The binder covers a largely nonpolar surface on a BFN domain-containing protein from Thermodesulfobacteriota, formed by a helix, the strands beside it and a neighbouring loop. Every structure and binding effect described here is computed, and none is measured.

Target sequence: MVKVEIFGLALDEHSKSPILVLKDESGRALPIWIGAMEAMAISTAINEVPFPRPMTHDLLVNTISSLGGSVTRVEVTDIENGTFFAELVVAMPDETRRIDSRPSDAIAVAVRAECPIFVGEAVLEEAGAFMHQESVEVIKTENSEKWMEELEKLSEDDTKYKM

Starting minibinder: GPSTRRIITALIIMLQVLDELGITDEKGESAKEIKDEIKDLIEAIKSGDVDEEEARTRFIEVFQEVFRVLQ

The binder's helix 1 lays T9 and I13 on the target's strand residue L9, and V17 on the target's helix at A36, M37 and M40. The binder's helix 3 sets F63 and F67 against a patch running from the target's M40 to M55. Each design below edits the running best and is compared with it.

R6Q + A10D appears highly beneficial to predicted binding. In helix 1, R6 rested on the target's I46, whereas Q6 lies on the target's L9 and hydrogen-bonds to its backbone. A10 only grazed the target's helix, but D10 hydrogen-bonds to S43 there. The binder shifts, adding contact with the target's A10, L11 and P18 and giving up some along helix 3. Polar anchors on both strand and helix may seat it better, though neither edit is tested alone. Both enter the running best.

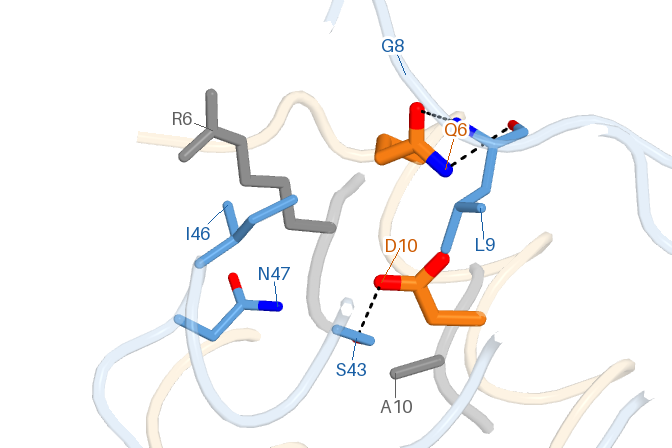
R6Q + A10D near the target's L9, S43 and I46, with old side chains gray, new ones orange and target residues blue. In every panel, a dashed line is a polar contact in that particular model; a bond that most other predictions lack is treated as absent in the text.

Introduced into helix 3, F63M + F67Y gives an improved predicted affinity. M63 keeps the phenylalanine's contacts with the target's S43, T44 and V49 but leaves M40, which the binder's L70 now reaches. Y67 stays on the target's F51 and trades M55 for P52, while the binder's D10 gains a hydrogen bond to the target's N47. A flexible methionine may fit here more easily than a rigid ring, but the credit belongs to the pair, and both are carried forward.

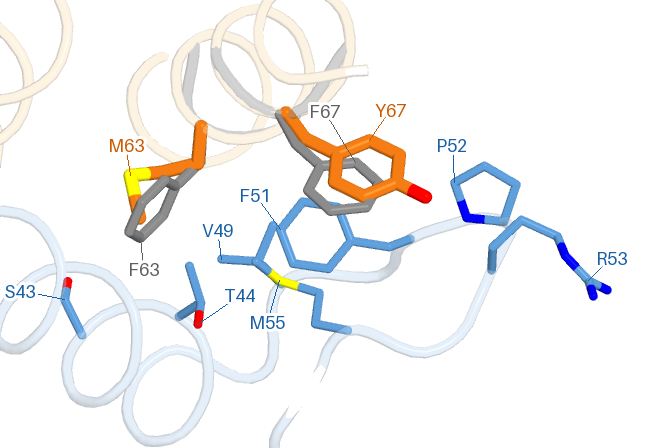
F63M + F67Y by the target's T44, V49, F51 and P52, with the old binder laid onto the new pose.

The modelled consequence of I12F + F59D is preserved binding. F12 in helix 1 lies on the target's L11, as the isoleucine did. D59 in helix 3 loses the phenylalanine's contact with the target's N47, but the pose moves and the binder's M63 touches N47 instead, perhaps compensating. The running best stands.

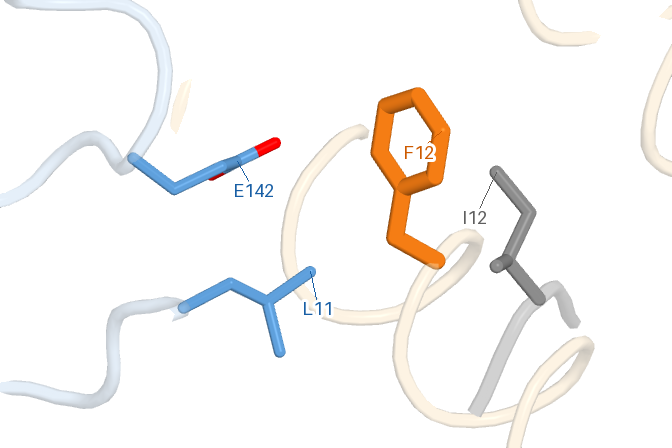
I12F with the target's L11 and E142.

What D10N + Y67I produces is essentially unaltered binding in the prediction. The neutral N10 keeps the hydrogen bond to the target's S43 and loses the one to N47. I67 still touches the target's F51, with T44 replacing P52. Neither the charge nor the ring seems indispensable, but the edits are not kept.

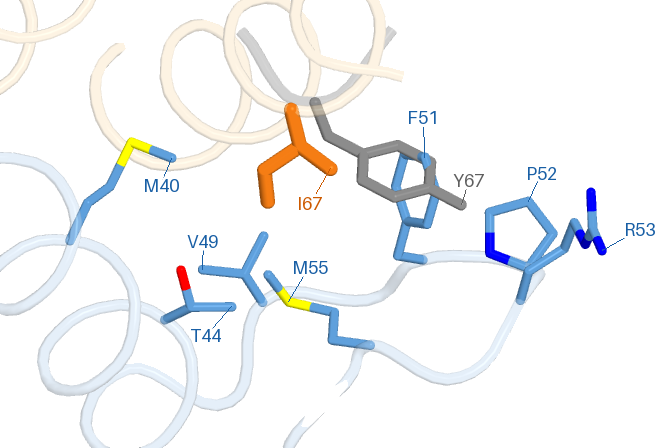
Y67I among the target's T44, F51 and P52.

T4Y + R5H leaves an equally good binder, as computed. Position 4, early in helix 1, makes no lasting target contact with either side chain. R5 lay on the target's L154 and D157, near the like-charged K153, while H5 rests on K153 itself. Any relief of repulsion may be offset by the lost contacts, and the running best is unchanged.

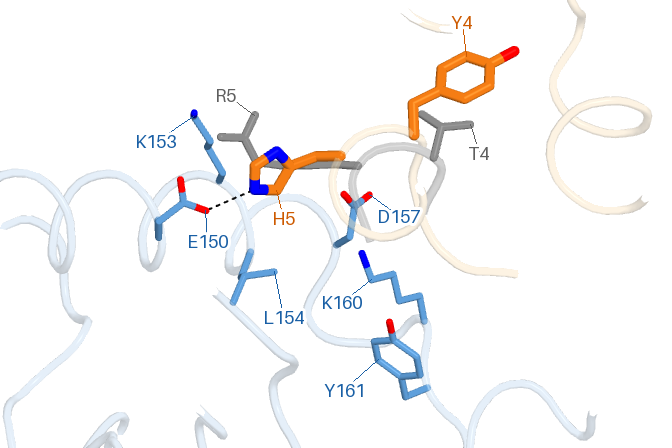
T4Y + R5H near the target's K153, L154 and D157.

The predicted affinity of the I13S + E52Q variant falls sharply, and no reliable binding pose emerges. I13, in the middle of helix 1, bridged the target's L9, P18, A36 and A39, while the binder's E52 in helix 3 had no persistent contact. A small polar serine would leave that nonpolar hollow unfilled, making it the likelier cause. The pair is dropped.

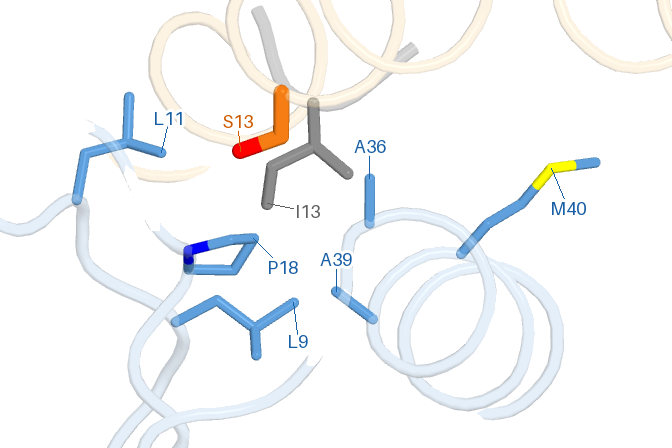
I13S by the target's L9, P18, A36 and A39, with the variant laid onto the earlier design's pose.

R56H appears inconsequential for predicted binding. Either side chain at this helix 3 position merely brushes the target's N47. The binder's D10 loses its hydrogen bond to N47 at no evident cost, suggesting that bond is dispensable. R56 stays.

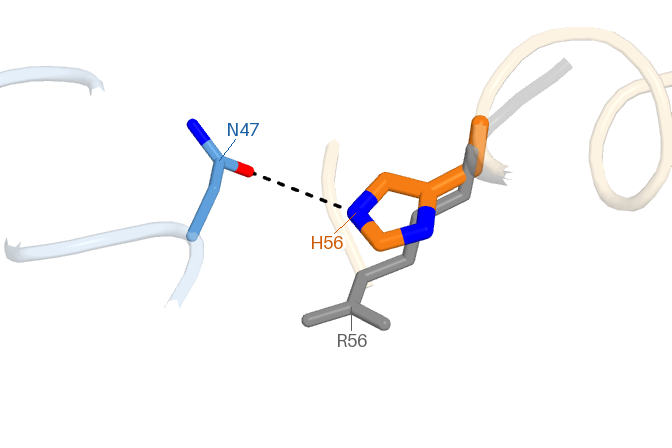
R56H beside the target's N47.

With V17I + M63R, the modelled affinity is severely compromised, and the binder cannot be placed with confidence. V17 sat against the target's A36, M37 and M40, and M63 against S43, T44 and V49. Isoleucine may crowd the first site, and arginine would bring a charge into the partly nonpolar second. Either could be responsible, and neither is kept.

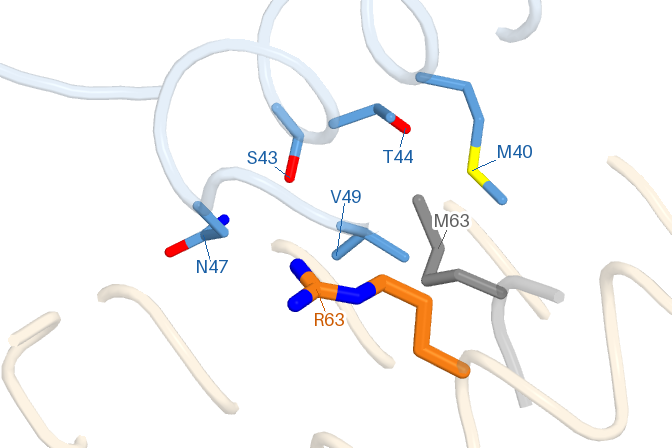
M63R near the target's S43, T44 and V49.

The computed consequence of I13M + Y67V is greatly weakened binding. In a shifted pose, M13 lies along the target's L9, A10 and L11, abandoning P18, A36 and A39. V67 retains the target's F51 but not P52. Since isoleucine was tolerated at 67, the loss of the strand-to-helix bridge at 13 is a plausible cause, though the smaller valine may contribute. Both edits are discarded.

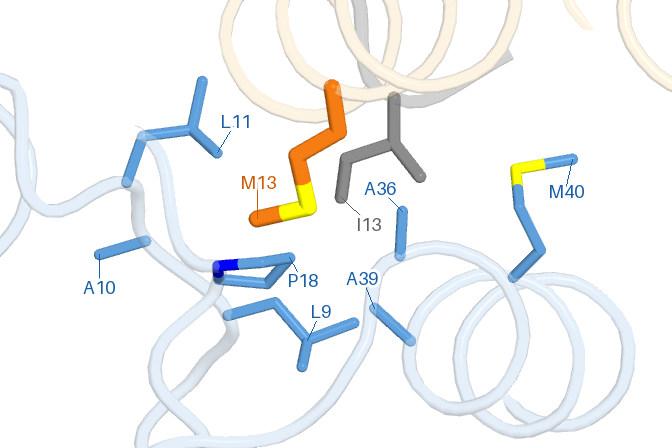
I13M with the target's L9, A10, L11, P18, A36 and A39.

S3V is predicted to produce much the same binding. Near the start of helix 1, neither serine nor valine holds a contact with the target, so the added nonpolar surface has little to act on. The running best keeps S3.

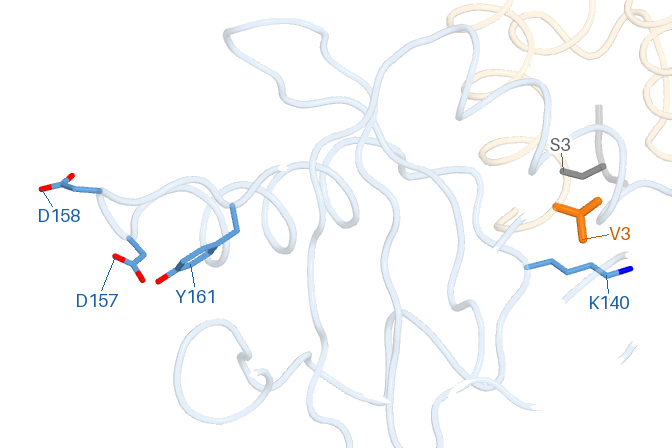
S3V with the target's K140, D157, D158 and Y161.

Q64F + V66G leaves a weaker binder in the model. F64 spreads over the target's P50, F51 and P52 but cannot make the glutamine's hydrogen bond to the P50 backbone. G66 gives up the valine's contact with the target's M40, and glycine may also loosen helix 3. The pose shifts, and the extra aromatic contact apparently fails to repay these losses. Neither edit is retained.

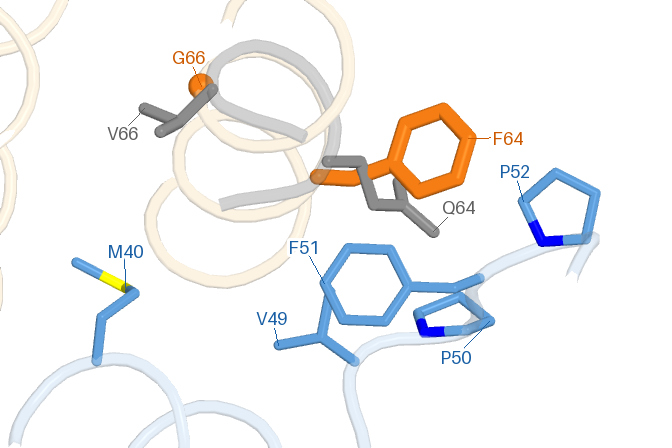
Q64F + V66G by the target's M40, P50, F51 and P52.

The F59M variant's predicted affinity increases. Methionine rests on the target's N47 just as phenylalanine did, so that contact alone does not explain the gain. Further along helix 3, Q64 now touches the target's V49 and Y67 hydrogen-bonds to the backbone of the target's R53, while M63 leaves S43. The flexible side chain may let the helix settle against the loop. F59M joins the running best.

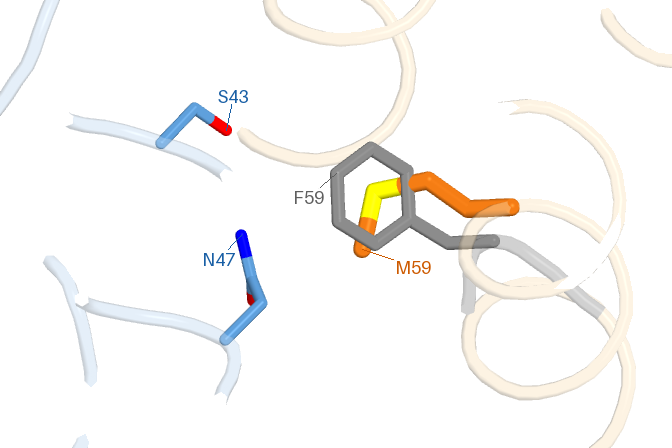
F59M next to the target's S43 and N47.

P2R + T9V appears neutral for computed binding. At the tip of helix 1, R2 exchanges proline's contacts with the target's D157 and D158 for contact and a backbone hydrogen bond with the target's F7. V9 covers the target's L9, A10 and L11 like the similarly shaped threonine, suggesting that shape matters more than the hydroxyl. The running best is unchanged.

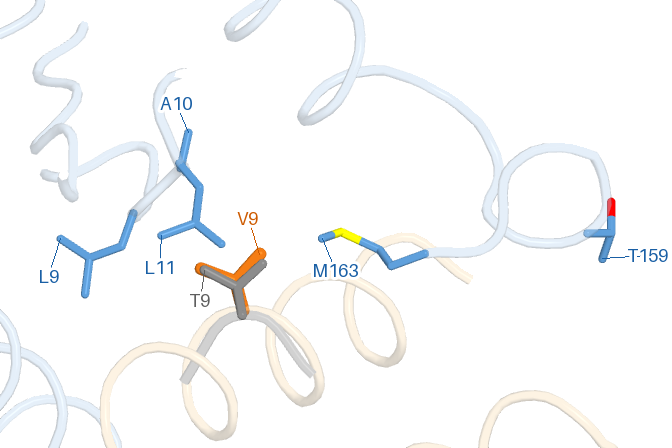
T9V against the target's L9, A10 and L11.

Introducing Q16E + M63W compromises the predicted affinity. E16 in helix 1 still touches the target's K16 but loses the hydrogen bond to its backbone, which glutamate cannot donate. W63 adds the target's M40 and a hydrogen bond to S43, yet the pose moves, and the binder's I13 and M14 lose the target's A36 and M40 respectively. The bulky ring may push helix 1 aside, though its effect cannot be separated from that of Q16E. Both are dropped.

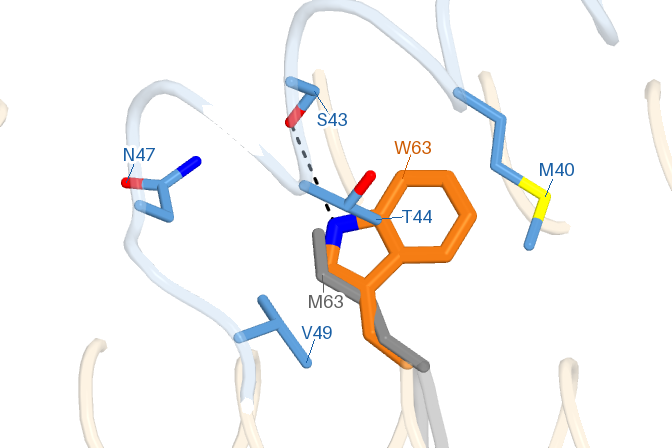
M63W among the target's M40, S43, T44 and V49.

The expected consequence of V69L is preserved binding. The pose shifts, but this position late in helix 3 has no stable target contact before or after. V69 remains.

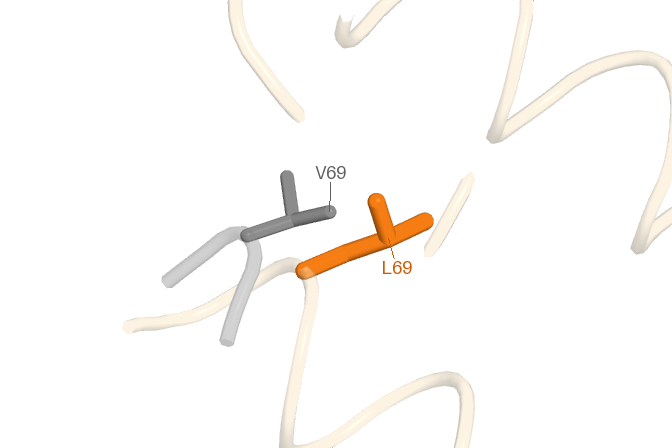
V69L, with no target residue close enough to be drawn.

What V17L produces is weaker predicted binding. Leucine keeps the target's A36 and M37 but loses M40. As the binder moves, its Y67 loses the target's P52 and the R53 hydrogen bond, and its L70 also leaves M40. The longer side chain probably fits this spot poorly, disturbing helix 3 as well. V17 is kept.

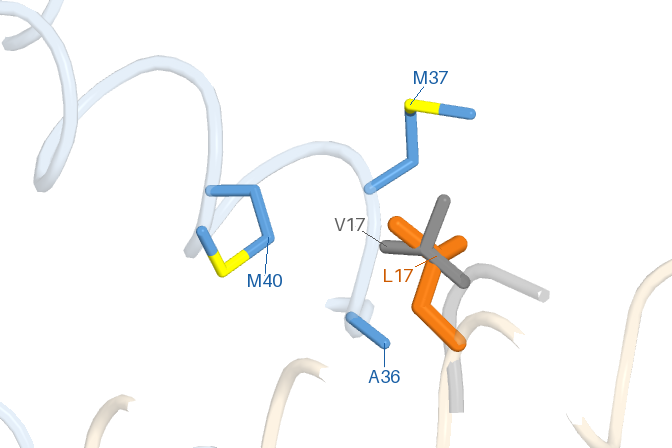
V17L against the target's A36, M37 and M40.

The best design overall carries R6Q + A10D + F59M + F63M + F67Y. It is predicted to bind far better than the start, with a confidently modelled interface.

Final sequence: GPSTRQIITDLIIMLQVLDELGITDEKGESAKEIKDEIKDLIEAIKSGDVDEEEARTRMIEVMQEVYRVLQ

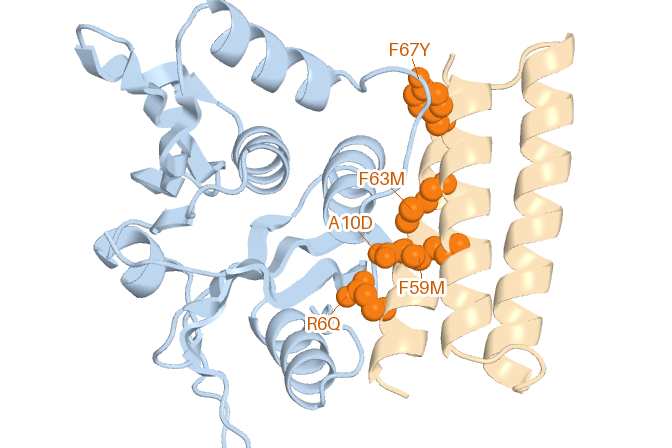
The final complex, with the target pale blue, the binder pale orange and side chains that differ from the start as orange spheres.

For this target, the predictions favor a compact nonpolar centre on helix 1: isoleucine at 13 bridging the target's strands and helix, and valine at 17 against the target's A36, M37 and M40. Around it they favor hydrogen-bonding side chains, with Q6, Q16 and Q64 reaching the target's backbone and aspartate or asparagine at 10 reaching the target's S43. On helix 3 they favor flexible methionines at 59 and 63, valine at 66 on the target's M40, and a sizeable residue such as tyrosine at 67 on the target's F51. The binder's positions 2 to 5, 9, 12, 56 and 69 tolerate the substitutions tried. The clearest edit to avoid is leucine at 17. Replacing I13, putting arginine or tryptophan at 63, removing the amide at 16 or 64, and placing glycine at 66 also look unfavorable, although each was tried only alongside another edit.